A minibinder against Brevibacillus nitrite reductase

The starting design is a 91-residue minibinder that lays its strands and adjoining loops across a mixed nonpolar and charged patch of nitrite reductase from Brevibacillus. All structures and binding changes described here are computational predictions, not observations.

The target sequence, which may be one domain of the protein: MGEFTKTITIGQVEEFPVQLGRVVQVGEERICVFRLLDGSMYALEDKSPYRGGPISEGIVSGKYVYDPLYDWKICLESGQVQEPDTGQVKIYQLQVIGDIVTVNME

The starting binder: QSEHKIYLYTITLPDGTIVNAQSPTNLSESELEKIAKQVREFLKENPGIDLDKDGASAIIKLKLPDRKEKYRARLIKNEQGYELIVVEEEQ

Backbone model:
């Protein structure tokens, strides 16, 4: 199985505010990127599974973000919506080398 | 380029505590005062609540008598302070 991935540099770590979502447009995809206090970074599509709320505008608590329209709790690590709600948000893999952040588009 | 509007407020509780709020609807000054009082009363009635715990939040059923819709608020404490998410309940 061949491994060919499309990776795009989206910026330097310091360009991503801590504890706030930042939208990055990569082609046709709106990706929200979160940088947490522990230095971890996560990337998700900027669209909640229920009625399309902008996840980037949500409140971060721990490794979760709350949908700003309906307070669905979304795991930043897995994209999984937490009970009692259900759903999945597409996640993207990030790589940080030095202070350069790249996203895998495949 | 969301088509959804999210209204932002800074709410001062009766005891001076600052809470930053997100709301799906425009809230009047009177409604903000009612919310502030209800959040303050919730905290007084639940003095042992630990919102500093990771992933913790509290749900407050809001009483907004001039609204036909029902609302709730989710109260969160994070590194930014107290945050409140006002949500319209679905019927």
């Amino acid at each position: 199985m061949g491994e060919f991935t499309k990776t795009i540099t989206i910026g330097q770590v310091e360009e991503f505010p801590v504890q706030l979502g930042r939208v990055v447009q990569v082609g046709e995809e709106r990706i929200c990127v979160f940088r947490l206090l522990d230095g971890s970074m996560y990337a998700l599509e900027d669209k909640s599974p229920y009625r399309g709320g902008p996840i980037s505008e949500g409140i971060v608590s721990g490794k979760y973000v709350y949908d700003p329209l309906y307070d669905w709790k979304i795991c930043l690590e897995s994209g999984q919506v937490q009970e009692p709600d259900t759903g999945q948000v597409k996640i993207y893999q990030l790589q940080v080398i030095g202070d350069i952040v790249t996203v895998n588009m495949e | 380029q969301s088509e959804h509007k999210i209204y932002l407020y800074t709410i001062t509780l009766p005891d001076g505590t600052i809470v930053n709020a997100q709301s799906p609807t425009n809230l009047s000054e009177s409604e903000l005062e009612k919310i502030a009082k209800q959040v303050r009363e919730f905290l007084k009635e639940n003095p042992g609540i630990d919102l500093d715990k990771d992933g913790a939040s509290a749900i407050i059923k809001l009483k907004l008598p001039d609204r036909k819709e029902k609302y709730r608020a989710r109260l969160i404490k994070n590194e930014q302070g107290y945050e409140l998410i006002v949500v319209e309940e679905e019927q």

Binder R72 and R74 form salt bridges with target D71, while binder I76, I85 and V87 cover a surface made of target I59, Y66, Y70 and D71. Binder H4 and I6 rest against target L69. Binder Q22 hydrogen-bonds to the backbone of target E57, and binder E90 to target Y50. Each design below makes one mutation in the baseline, the best binder so far.

R72K is predicted to leave the binder's hold on the target far looser. Arginine pairs with target D71, and with lysine the binder has no reliably modelled position. Since the charge is conserved, the reach or hydrogen-bonding geometry of the guanidinium group probably matters.

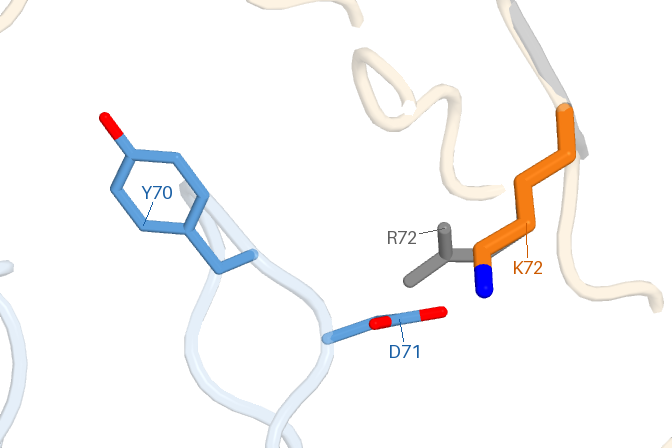
R72K is laid onto the earlier pose near target Y70 and D71, with the old side chain gray, the new one orange and target residues blue. Dashes in these pictures mark polar contacts in a single prediction; the text follows the consensus of the predictions, so the two can differ.

For V87R, the prediction is a large loss in affinity. Valine sits against target Y70 and D71, whereas the arginine design finds no convincing fit. A long, charged side chain may be hard to accommodate here, even beside an aspartate.

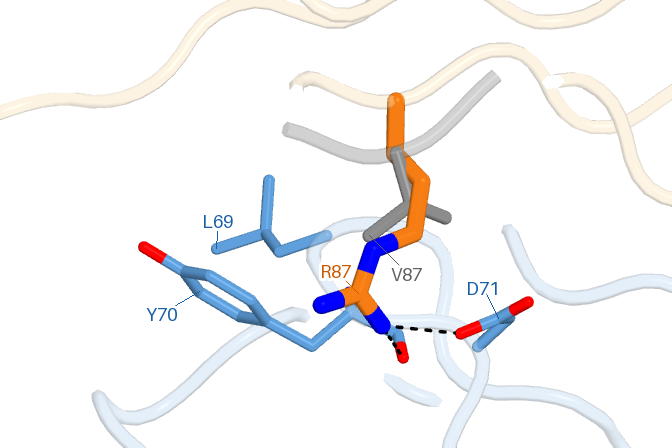
V87R is shown with target L69, Y70 and D71.

The model suggests that I76L leaves affinity far lower than before. Isoleucine lies against target Y66, and leucine leaves the complex uncertain. The two are isomers, so the contact seems to depend on shape, or on the preference of beta-branched residues for strands.

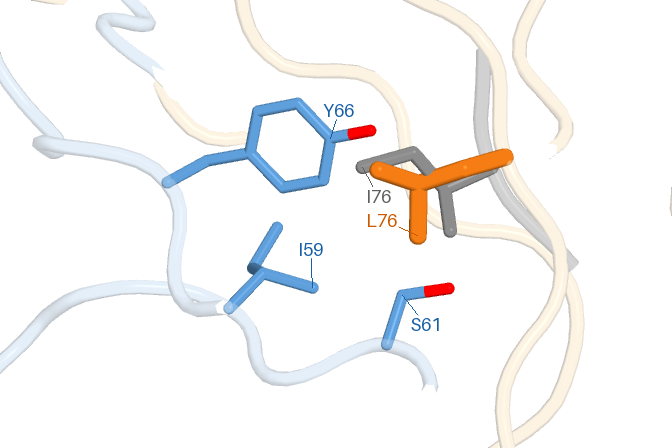
I76L is laid onto the earlier pose beside target I59, S61 and Y66.

I6H yields a binder expected to grip less firmly. From its loop, isoleucine touches target E57, P68 and L69, while the contacts of histidine cannot be assigned with confidence. A polar ring is plausibly a poorer partner for proline and leucine.

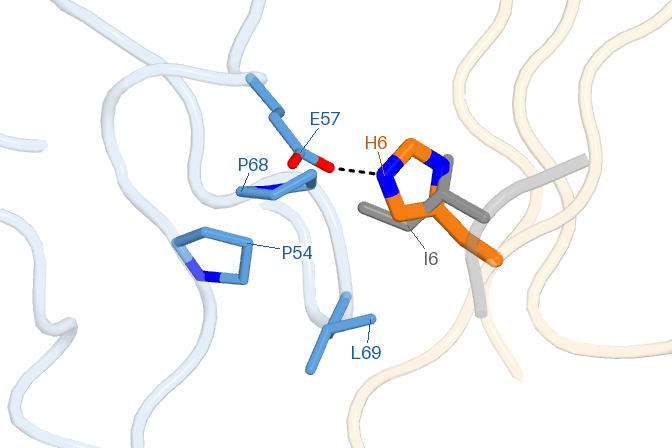
I6H is shown with target P54, E57, P68 and L69.

With R72I, the modelled binder appears to bind far less tightly. Isoleucine cannot form the salt bridge to target D71, and no dependable arrangement emerges. Together with the lysine result, this points to a preference for arginine itself.

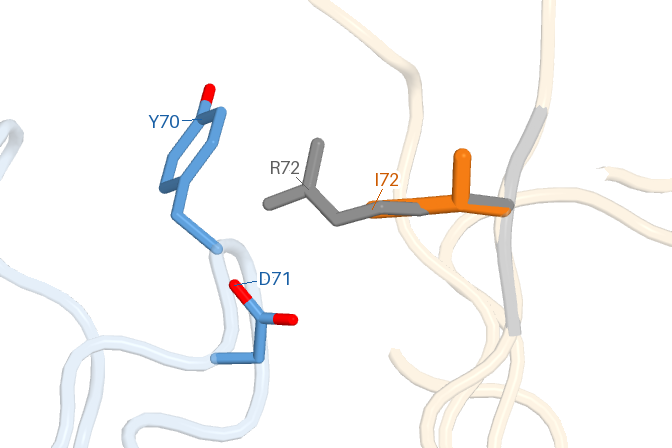
R72I is overlaid on the earlier pose near target Y70 and D71.

D54L leaves the computed hold far looser than the baseline's. The loop aspartate only grazes target S61, G62 and K63, yet the leucine design cannot be placed reliably. The contacts do not explain the loss, although aspartate may help shape the loop.

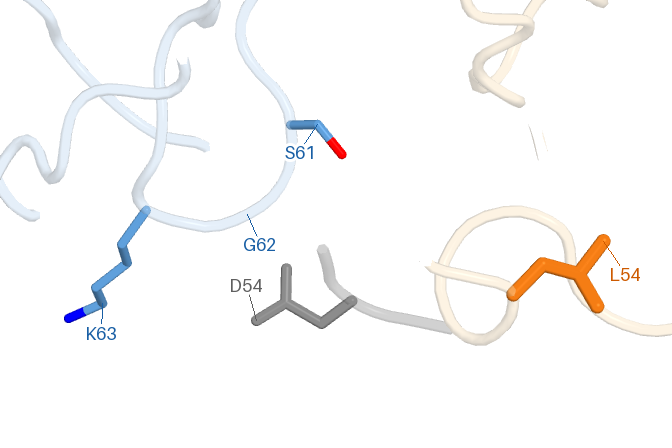
D54L is overlaid on the earlier pose beside target S61, G62 and K63.

For P24A, the prediction is a gain in affinity, and this design becomes the baseline. Proline makes no consistent contact, whereas alanine brushes target L69. Elsewhere, binder E90 gains a salt bridge to target R51, and binder I6 loses contact with target E57. The new touch is so light that the benefit may come from freeing the loop of proline's constraint.

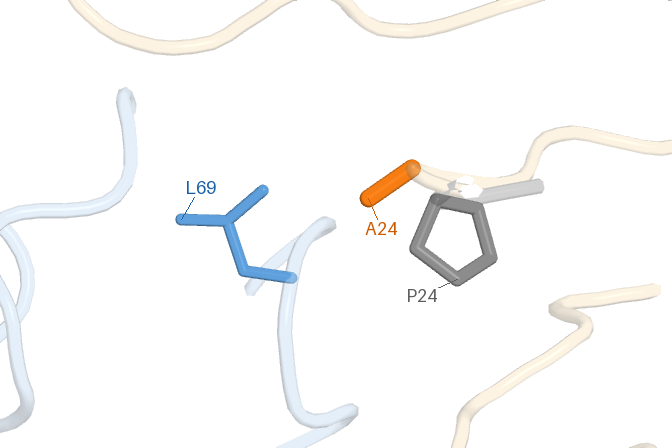
P24A is shown with target L69.

The model suggests that Q22L leaves affinity much lower. Glutamine hydrogen-bonds to the backbone of target E57 and lies against target I59 and P68. With leucine, the binding mode is unresolved. Its side chain cannot make that hydrogen bond, which probably helps to align the partners.

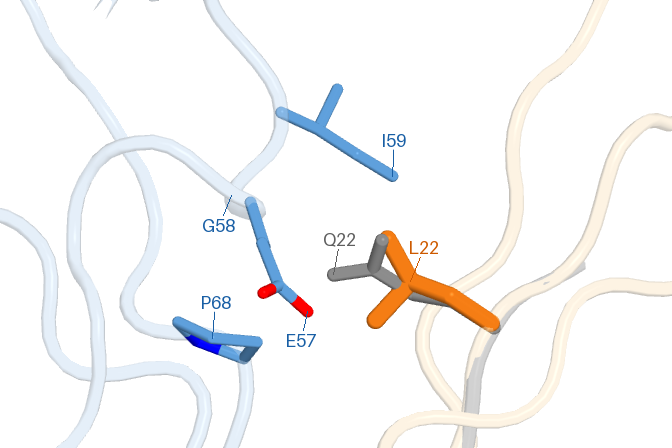
Q22L is shown with target E57, G58, I59 and P68.

I59M, at the binder's own position 59, yields a design predicted to grip about as firmly as the baseline, and it is not carried forward. Both side chains merely skim target D71, consistent with a tolerated nonpolar exchange away from the main contacts.

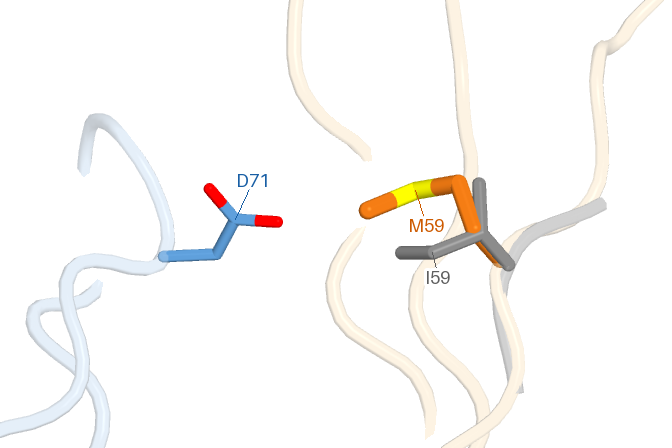
Binder mutation I59M is shown with target D71.

With E90Y, the binder is expected to bind far less tightly. Glutamate hydrogen-bonds to target Y50, rests against that ring and target Y70, and pairs with target R51. The tyrosine design has no well-defined placement, perhaps because a bulky neutral ring cannot reproduce the carboxylate's interactions.

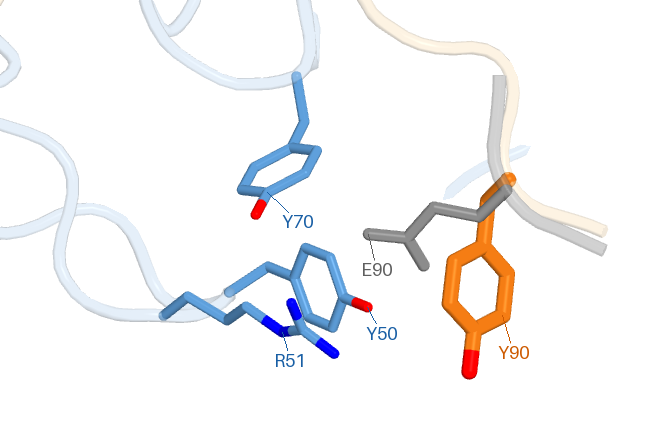
E90Y is laid onto the earlier pose near target Y50, R51 and Y70.

V87F leaves the predicted hold far looser. Valine's fit against target Y70 and D71 gives way to an uncertain complex. Since nonpolar phenylalanine and charged arginine both fare badly, excess size or the loss of beta-branching is the likely common cause.

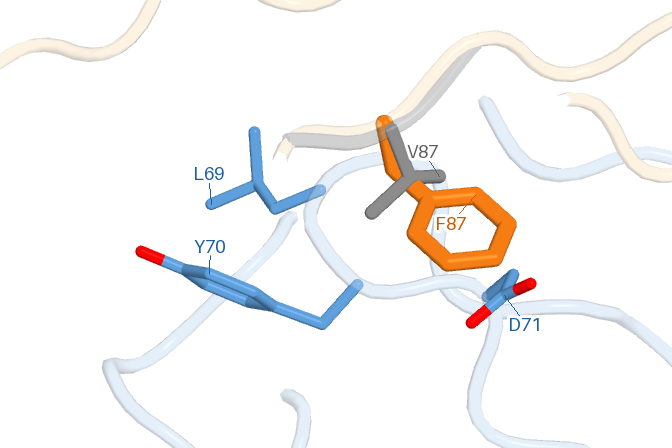
V87F is overlaid on the earlier pose beside target L69, Y70 and D71.

For E83F, the prediction is a large gain in affinity, and the mutation joins P24A in the baseline. Both residues lie against target I59, but an aromatic ring presumably suits that hydrocarbon better than a carboxylate, which is costly to withdraw from water. Binder I6 also gains contact with target P54 and E57, and the backbone of binder G55 gains a hydrogen bond to target S61.

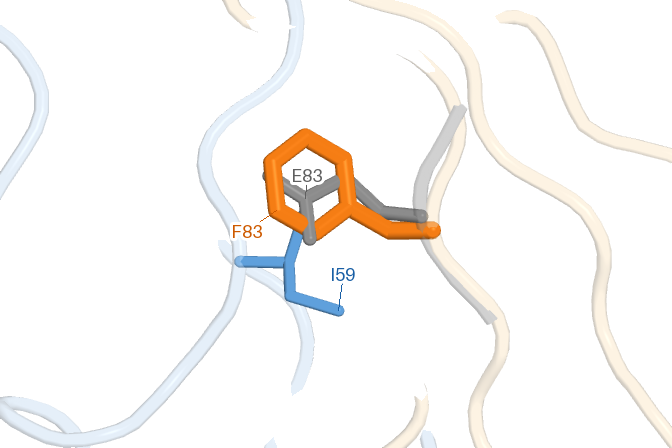
E83F is shown with target I59.

The model suggests that A24Y leaves affinity far lower than before. Alanine scarcely reaches target L69, while tyrosine presses against both it and target P68. The added contact does not explain the loss, though a large ring may strain the loop or crowd the interface.

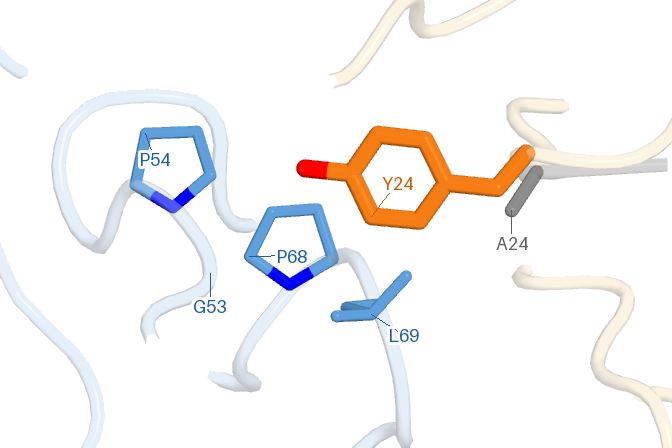
A24Y is shown with target G53, P54, P68 and L69.

L8R yields a binder predicted to grip more firmly, and the mutation is added to the baseline. Leucine has no stable contact from this strand, whereas arginine forms a salt bridge with target E57, the likely source of the gain. Binder H4 and A24 settle against target G53 and L69, respectively, and binder Q22 trades packing against target P68 for a hydrogen bond to its backbone. Binder I6 loses contact with target P54, and binder I85 with target Y66.

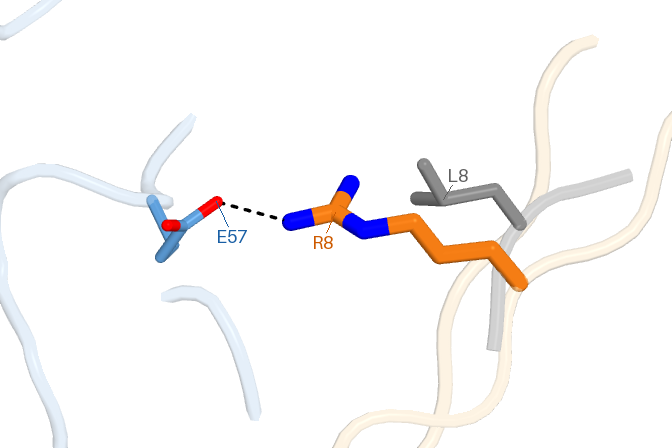
L8R is shown with target E57.

With R72E, the modelled binder appears to bind far less tightly. In place of the salt bridge, a negative charge now sits close to target D71. Packing shifts elsewhere, with both gains and losses, but the missing arginine is the likelier cause, probably compounded by repulsion.

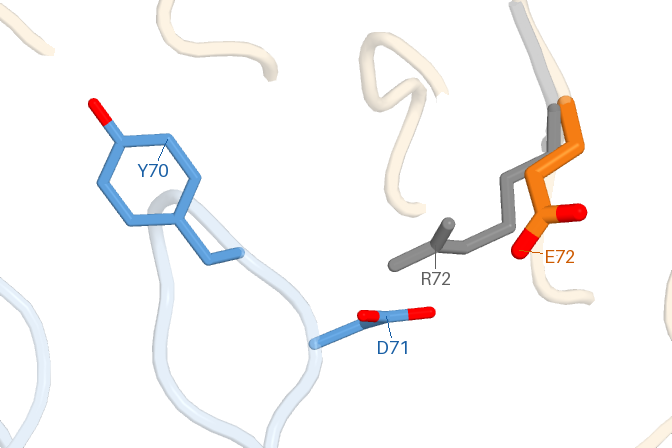
R72E is shown with target Y70 and D71.

R74V leaves the computed hold looser than the baseline's. Arginine lies along target Y66 and D71 and forms a salt bridge with the latter. Valine keeps only the packing against target D71, a residue that binder I85 no longer touches. Arginine thus seems to contribute both charge and surface.

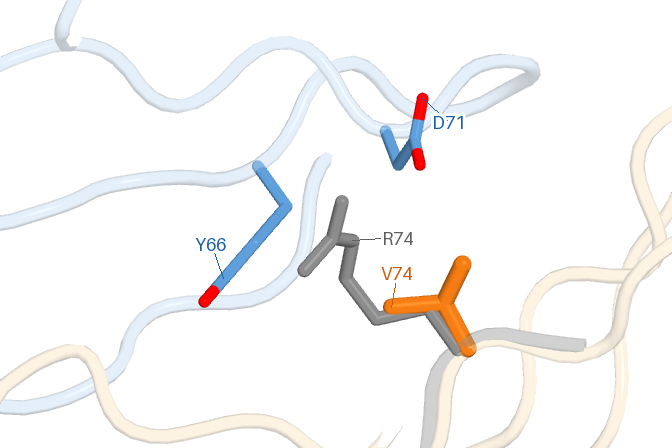
R74V is shown with target Y66 and D71.

The best design overall carries P24A, E83F and L8R. Its interface is modelled with confidence, and it is predicted to bind far better than the start.

Its sequence: QSEHKIYRYTITLPDGTIVNAQSATNLSESELEKIAKQVREFLKENPGIDLDKDGASAIIKLKLPDRKEKYRARLIKNEQGYFLIVVEEEQ

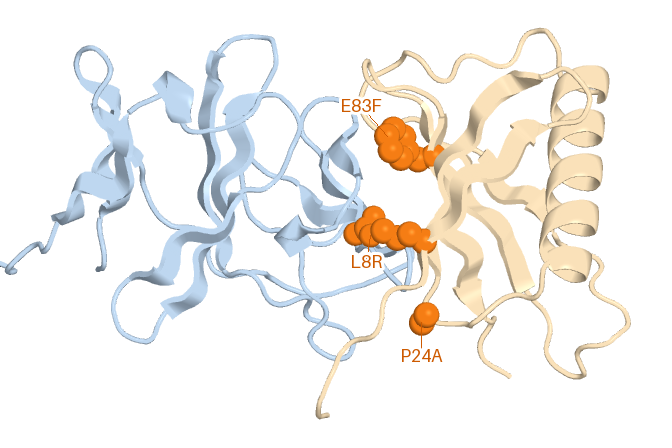
The whole final complex is shown with the target pale blue, the binder pale orange and the side chains changed by L8R, P24A and E83F as orange spheres.

The predictions favor a binder that meets this target's acidic residues with arginine: positions 72 and 74 for target D71, and position 8 for target E57. They also favor nonpolar side chains of a fitting shape, with phenylalanine at 83 against target I59, isoleucine at 76 against target Y66, isoleucine at 6 against target P68 and L69, valine at 87 against target Y70, and a small alanine at 24 beside target L69. Binder Q22 and E90 are worth keeping, probably for their hydrogen bonds, as is binder D54, whose role is less clear.

They disfavor bulk at binder positions 24 and 87, histidine at 6, and the removal of polar groups that have partners on the target. Even conservative exchanges, such as lysine at 72 or leucine at 76, can carry a large predicted cost.